# A nanobody against a prophage protein: reading the interface

How does a binder cover greasy side chains when polar groups lie right beside them? Burying hydrocarbon is generally favorable, but an amide or a histidine stripped of its water needs a new partner. That is the problem posed by our target, a prophage protein from Enterobacterales, whose site mixes alanine, valine and leucine with asparagine, glutamine and histidine.

The target sequence is: MTSVLNIDEQLSNVQAVMTALRAMNATVHSVMLKGSQPVIRIARNGHCAKLIENGVARYVLNGVNNNGRFRQGEFEQHGCRIIWSESLH

Our binder is a nanobody (VHH), which starts as: QVQLVETGGGLVQPGGSLRLSCAASGFDVHYNDMGWARQVPGKGLEWVSRITVLGIIQYQDSVKGRFTISRDNAKSTVYLQMNSLKPEDTAVYYCAKENYLGRRRSPLWGQGTQVTVSS

Co-folded model of the target and the binder:
Amino acid sequence: MTSVLNIDEQLSNVQAVMTALRAMNATVHSVMLKGSQPVIRIARNGHCAKLIENGVARYVLNGVNNNGRFRQGEFEQHGCRIIWSESLH
Amino acid sequence: QVQLVETGGGLVQPGGSLRLSCAASGFDVHYNDMGWARQVPGKGLEWVSRITVLGIIQYQDSVKGRFTISRDNAKSTVYLQMNSLKPEDTAVYYCAKENYLGRRRSPLWGQGTQVTVSS
Repeated sequence: MTSVLNIDEQLSNVQAVMTALRAMNATVHSVMLKGSQPVIRIARNGHCAKLIENGVARYVLNGVNNNGRFRQGEFEQHGCRIIWSESLH
Repeated sequence: QVQLVETGGGLVQPGGSLRLSCAASGFDVHYNDMGWARQVPGKGLEWVSRITVLGIIQYQDSVKGRFTISRDNAKSTVYLQMNSLKPEDTAVYYCAKENYLGRRRSPLWGQGTQVTVSS
């Protein structure tokens, strides 16, 4: 993708992904529309591990909180980045 | 050991139907983005349909309403039901498995199956 989608296109993409995530019984915590593509945060669930195992998703170490280090899993779908967090302690 | 094998191609009259099958091994079809592309004579490779890990389905405009992609995880198979076939659908059809490695996709293709639509 060589251009930034306008906000209407981003919202359309988010709606499609939200519908799909709801159908999988994934819990959506937040949607962020800053930057070049939407970021959708979901609760960790059983699908996440399978997405990692199949190479569709990957872990990115991106934070430290009061409970220690945590890692973020992520994958891209339909112009959206879907992420979740896991504790590493 | 990842392998994709397409079957179901053949010769069919305009208006006819065919069902392509893509037998997959070495990975879980339900937890991968899958699709179909075709090599039309005299043109490059073009995508036809995609079904994502989330179940989002997309079609090229020229086949929308006539083609249906589906998958059966128990049989490790992806299907393309092709109805109302036209001569311009004549092509070698390839099943595809896509990988997301950060910023790029890196598709793996099968061997292809020939579809010929001719009166």

All structures and shifts in binding here are computed predictions, unconfirmed by measurement. Numbering runs sequentially along each chain and follows no antibody scheme. We compare each variant with the parent sequence, meaning the best design so far.

## The CDR1 and CDR2 footprint

Let's get our bearings. In the binder's CDR1 loop, Y31 lies against target H47, K50, L51 and N54, while binder N32 and D33 hydrogen-bond to target N54 and Q77, respectively. CDR2 also meets target Q77 and reaches a nonpolar helical patch. CDR3 rests its Y100 on target V56.

We begin with Y to E at position 31, T to S at 52, I to M at 56 and Y to N at 100. This variant is predicted to bind far more weakly. It has no reliable pose, so we can only ask what the old residues provide. Binder Y31 offers a broad ring and a hydrogen bond to target H47, binder T52 bonds to target Q77, and binder I56 and Y100 supply packing. Trading two aromatic rings for smaller polar groups plausibly costs buried surface, but no single change can be blamed.

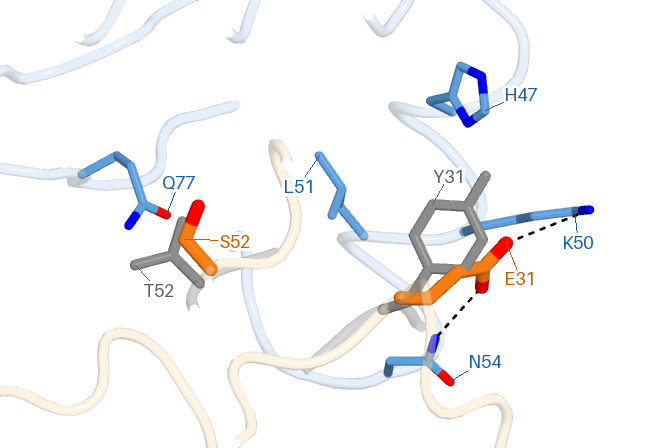
Y to E at position 31 and T to S at 52, with old side chains in gray, new ones in orange, and target H47, K50, L51, N54 and Q77 in blue. Only one of the repeated predictions is pictured each time, with dashes for its possible hydrogen bonds; the text follows the consensus of the predictions, so the two can differ.

Next come D to I at position 28 and L to H at 54. Predicted binding is again much weaker, and the model cannot place the binder with confidence. In the parent sequence, D28 only grazes target N54, whereas the binder's L54 nestles among target L21, M24, F75 and Q77. A polar histidine probably suits that largely oily patch poorly, though the two changes are not separated.

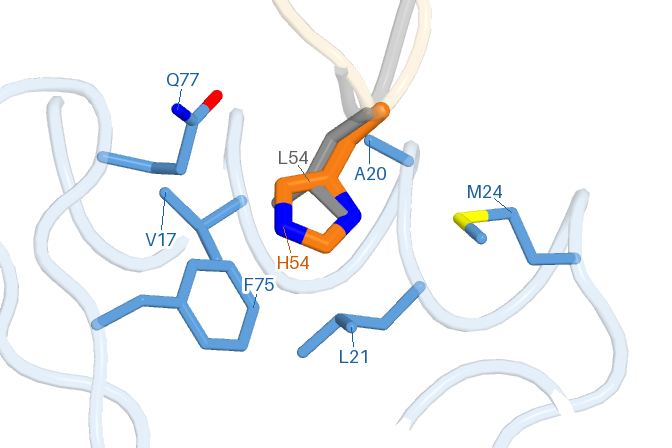
L to H at position 54, overlaid on the parent sequence's pose, with target V17, A20, L21, M24, F75 and Q77.

Now take I to F at position 56, Q to S at 58, G to R at 102 and P to T at 107. The prediction is essentially unchanged. Binder F56 keeps the isoleucine's contacts with target V17, A20 and H78 and adds target A16, while the backbone of binder L54 gains a hydrogen bond to target Q77. The other new residues make no lasting contact. There seems to be room for a ring at 56, but we keep the starting sequence.

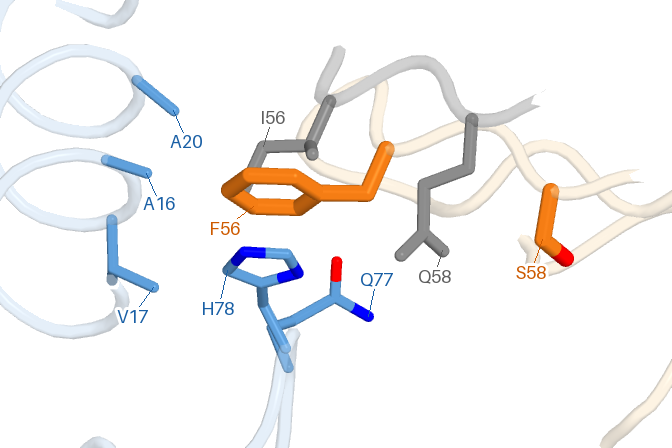
I to F at position 56 and Q to S at 58, with target A16, V17, A20, Q77 and H78.

With Y to W at position 31 and I to S at 56, the nanobody is expected to bind much more weakly. No dependable pose emerges. Tryptophan is bulkier than tyrosine and lacks its hydroxyl, so it may fit badly beside target H47. Serine, meanwhile, offers little to cover target V17 and A20. Either loss, or both, could matter.

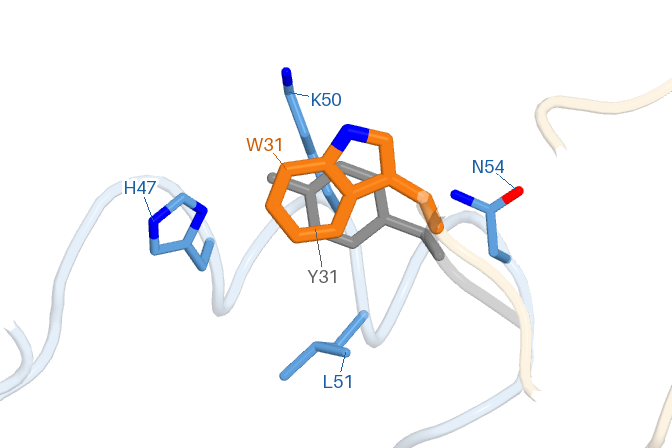
Y to W at position 31, with target H47, K50, L51 and N54.

## Around the target's amides, N54 and Q77

What about N to S at position 32 with V to T at 53? This pair is predicted to bind far more weakly. Binder S32 only brushes target N54 and V56, without the old hydrogen bond. Binder T53 still meets target L51 but loses target Q77. Threonine has nearly valine's shape, with a hydroxyl replacing a methyl, and putting that hydroxyl near a leucine may be costly. The pairing leaves this an inference.

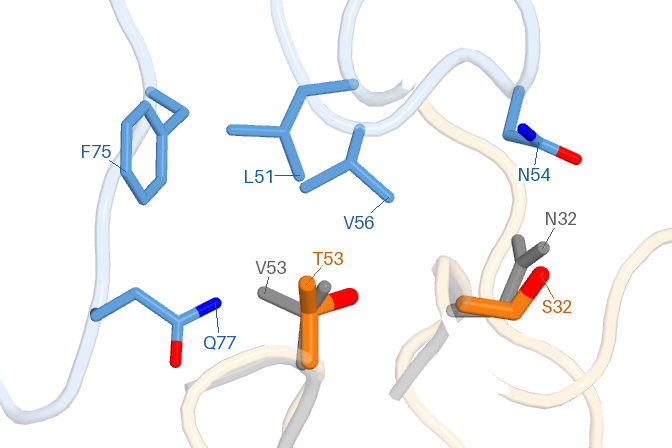
V to T at position 53 and N to S at 32, with target L51, N54, V56, F75 and Q77.

Another variant combines N to L at position 32 with G to W at 102, and its computed binding is weaker. Binder L32 leans on target N54 instead of hydrogen-bonding to it. In CDR3, W102 lies against target R58, which the glycine hardly reaches. The added packing brings no net benefit, perhaps because position 32 dislikes bulk or because the loop needs glycine's flexibility.

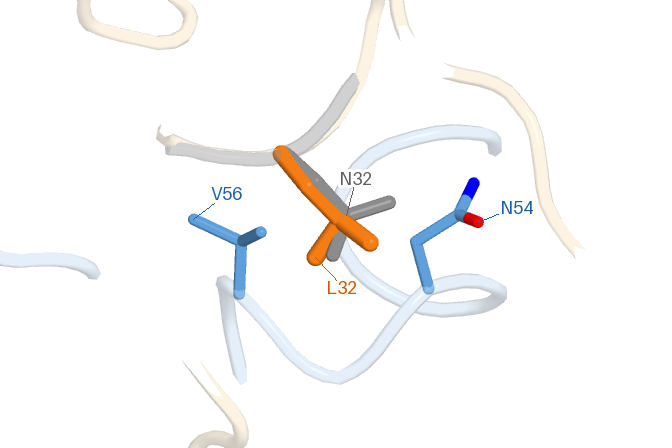
N to L at position 32, with target N54 and V56.

Consider D to N at position 33 and T to N at 52. The variant is predicted to bind more tightly and becomes the parent sequence. Both positions hydrogen-bond to target Q77 before and after, while binder L54 shifts from target L21 to V17. The contacts alone do not explain the gain. One possibility is that a neutral amide, able to donate and accept hydrogen bonds, is cheaper to bury against glutamine than a charged aspartate.

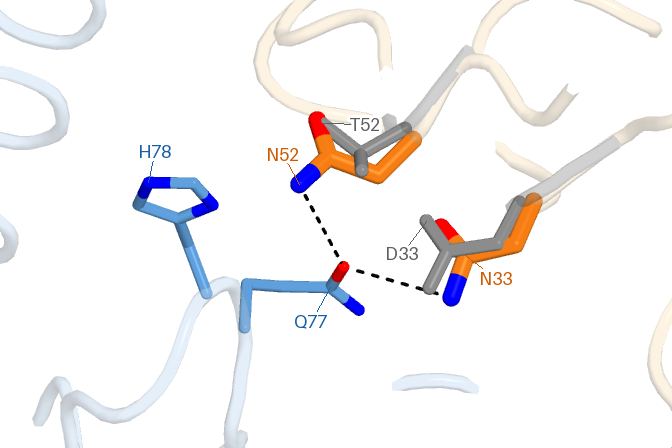
T to N at position 52 and D to N at 33, with target Q77 and H78.

On that background we have N to E at position 52 and I to F at 56. Modelled binding stays about level, so neither is kept. Binder E52 trades a hydrogen bond with target Q77 for one with the backbone of target H78, and binder F56 covers the same residues that isoleucine now does. Nearby, the backbone of binder V53 gains a bond to target Q77, and binder L54 exchanges target V17 and F75 for A20 and L21. Gains and losses may simply cancel.

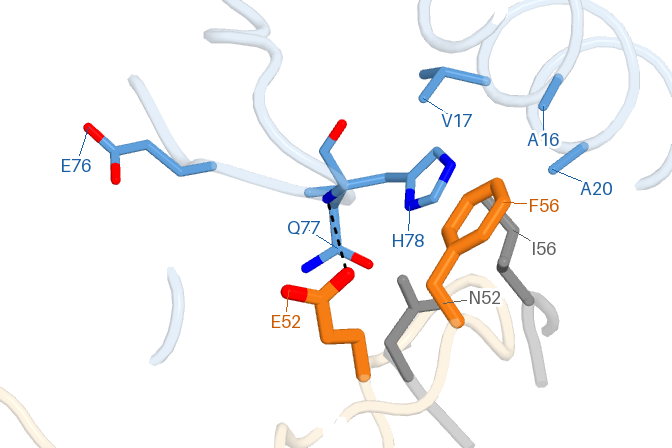
I to F at position 56 and N to E at 52, with target A16, V17, A20, E76, Q77 and H78.

## CDR3 and the rim of the site

Here the changes are N to S at position 32, I to F at 56, Y to W at 100 and P to T at 107. Tighter binding is predicted, and all four enter the parent sequence. Binder Y100 had been touching target V56 and hydrogen-bonding to target Q77. The tryptophan instead lies along target A57 and R58, and its backbone bonds to that of target G55. Binder N33 now covers target V56.

Binder S32 gives up the bond to target N54, but the backbone of binder D28 picks one up. The binder's F56 retains the isoleucine's partners, and its T107 stays off the target. The new seating of CDR3 is an attractive explanation, although nothing isolates it. We also learn that serine at 32 can be tolerated, which casts more suspicion on the earlier threonine at 53.

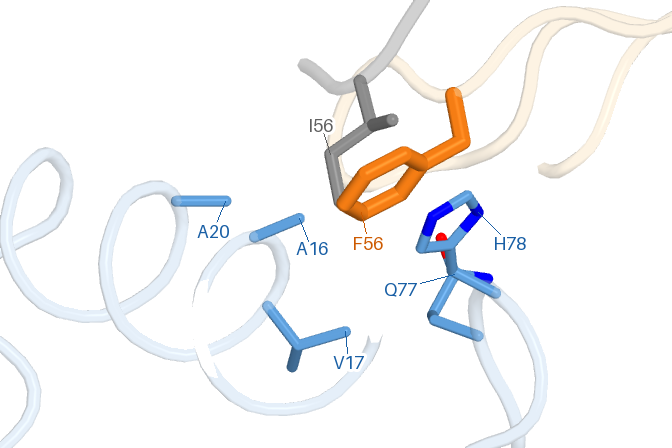
I to F at position 56, with target A16, V17, A20, Q77 and H78.

Then come S to Y at position 32 and R to K at 105. This variant is predicted to bind far more weakly, with no trustworthy placement. Both old residues make only glancing contact, binder S32 with target N54 and V56, and binder R105 with target E76. Since lysine preserves the charge, crowding by tyrosine seems the likelier cause, consistent with the leucine variant at 32.

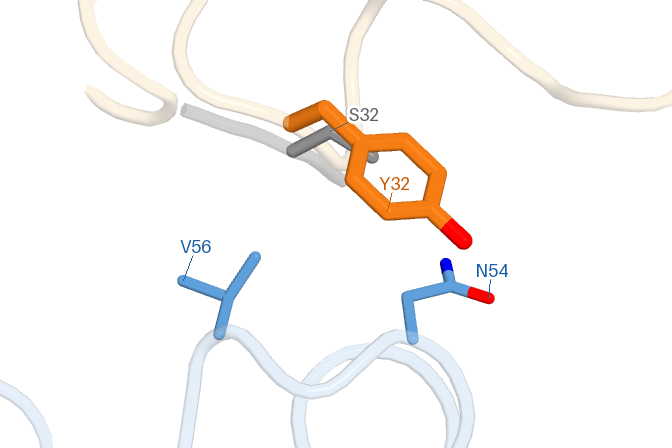
S to Y at position 32, with target N54 and V56.

Changing Q to S at position 58 and S to R at 106 leaves predicted binding about where it was. Neither position engages the target steadily before or after, which probably explains the indifference. The parent sequence stands.

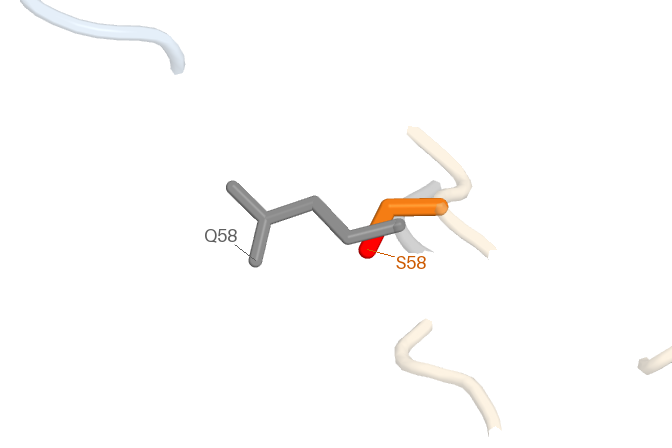
Q to S at position 58, with no target residue near enough to draw.

A single change, L to S at position 101, makes no appreciable difference to computed binding and is not kept. Although it adjoins binder W100, neither side chain holds a contact with the target. Belonging to a binding loop does not put a residue in the interface.

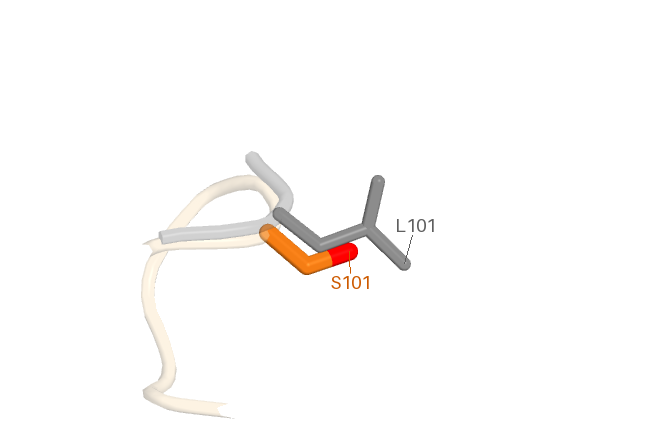
L to S at position 101, with no target residue within drawing range.

## CDR2 and its neighbors

Now N to E at position 52 appears alone. It is predicted to bind more tightly, and we carry it forward. Binder E52 stays against target Q77 and adds a hydrogen bond to the backbone of target H78, where a backbone NH is a natural partner for a carboxylate. Some packing is lost, between binder V53 and target Q77 and between binder L54 and target F75.

Why does this differ from the earlier glutamate variant? There, binder N52 had a hydrogen bond to target Q77 to surrender. Here it has none, so the new bond may be a net gain.

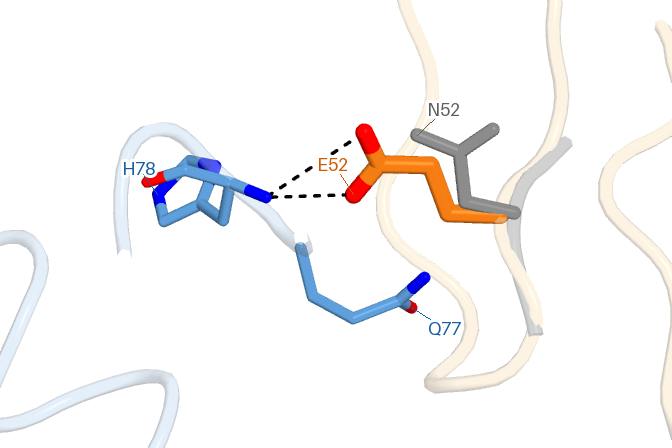
N to E at position 52, with target Q77 and H78.

Take Y to V at position 31, N to Q at 33, L to N at 54 and N to S at 99. The prediction is much weaker binding, and the pose becomes uncertain. Valine cannot reproduce the tyrosine's bond to target H47, glutamine lengthens a side chain that already reaches target Q77, and asparagine brings polarity toward target A20 and L21. Binder N99 only skims target N54 and G55, so the other three changes are likelier suspects.

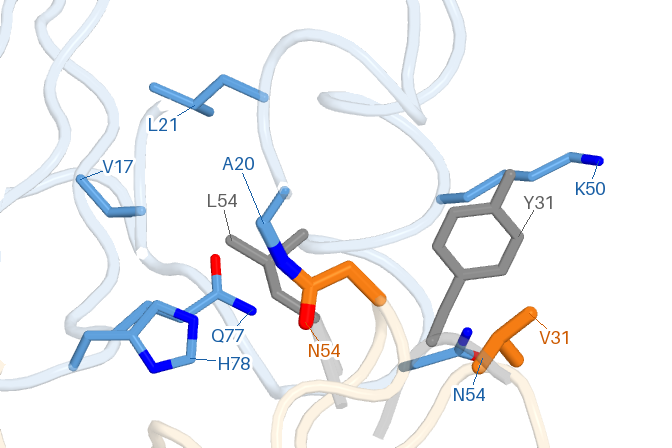
L to N at position 54 and Y to V at 31, with target V17, A20, L21, K50, N54, Q77 and H78.

With Q to D at position 58, expected binding is about the same, and glutamine stays. Neither residue has a stable target contact. A hydrogen bond appears between the backbone of binder R103 and target R58, without evident benefit.

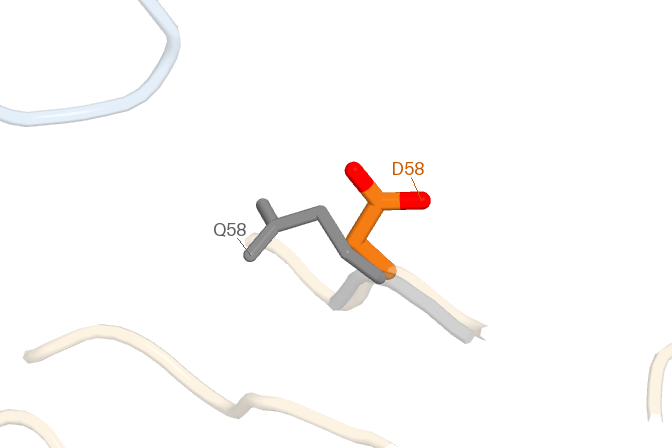
Q to D at position 58, with no target residue close enough to show.

What of L to K at position 54 with G to D at 102? The nanobody is predicted to bind far more weakly and finds no convincing pose. In the parent sequence, L54 sits against target A20, L21 and Q77, where burying a lysine's charge would probably be expensive. Binder G102 scarcely meets target R58, but replacing it could also disturb the loop.

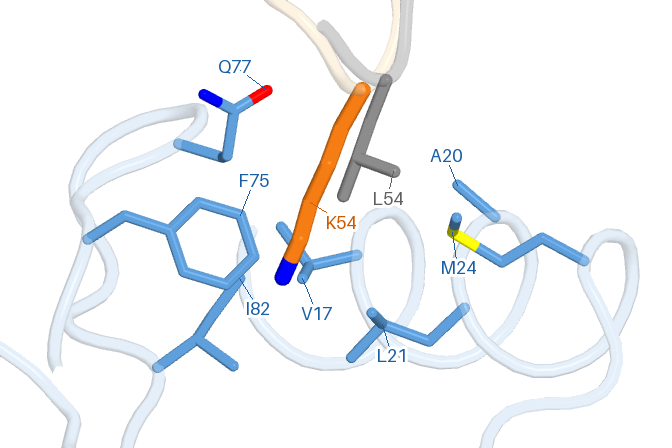
L to K at position 54, overlaid on the parent sequence's pose, with target V17, A20, L21, M24, F75, Q77 and I82.

## The whole interface

The best design is the variant made by the lone N to E change at position 52. Relative to the start, it carries S32, N33, E52, F56, W100 and T107. It is predicted to bind far more tightly than the starting nanobody, through a confidently modelled interface.

Its sequence is: QVQLVETGGGLVQPGGSLRLSCAASGFDVHYSNMGWARQVPGKGLEWVSRIEVLGFIQYQDSVKGRFTISRDNAKSTVYLQMNSLKPEDTAVYYCAKENWLGRRRSTLWGQGTQVTVSS

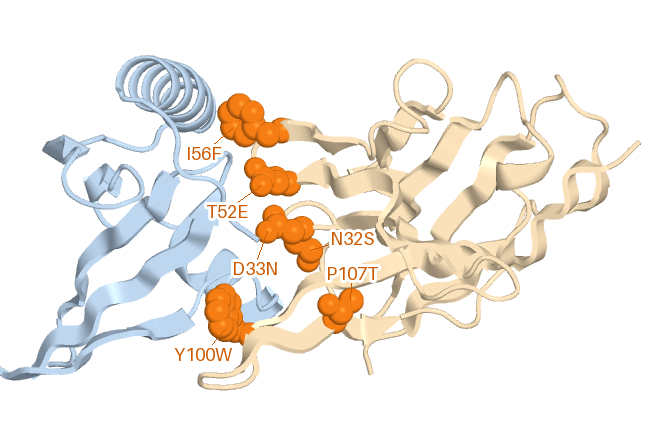
The final complex, with the target in pale blue, the binder in pale orange, and side chains that differ from the start as orange spheres.

So what does this target want? Over its helical patch from A16 to L21, the predictions favor nonpolar binder side chains: leucine at 54, and phenylalanine or isoleucine at 56. Around target L51 they favor keeping binder V53 and Y31, whose ring packs broadly while it bonds to target H47. Tryptophan at binder position 100 fits along target A57 and R58, though it shares its credit with other changes.

The target's polar groups call for partners. The favored arrangement has binder N33 and the backbone of binder V53 and L54 bonding to target Q77, binder E52 reaching the backbone of target H78, and binder D28 and K97 holding target N54. Of the changes kept, only glutamate at 52 shows its predicted benefit in isolation.

The predictions argue against polar or charged side chains at binder positions 53 and 54, bulk at 32, and replacing Y31, with the caution that each lesson comes from combined changes. Binder positions 58, 101, 106 and 107 appear tolerant, but offer little sign of tighter predicted binding.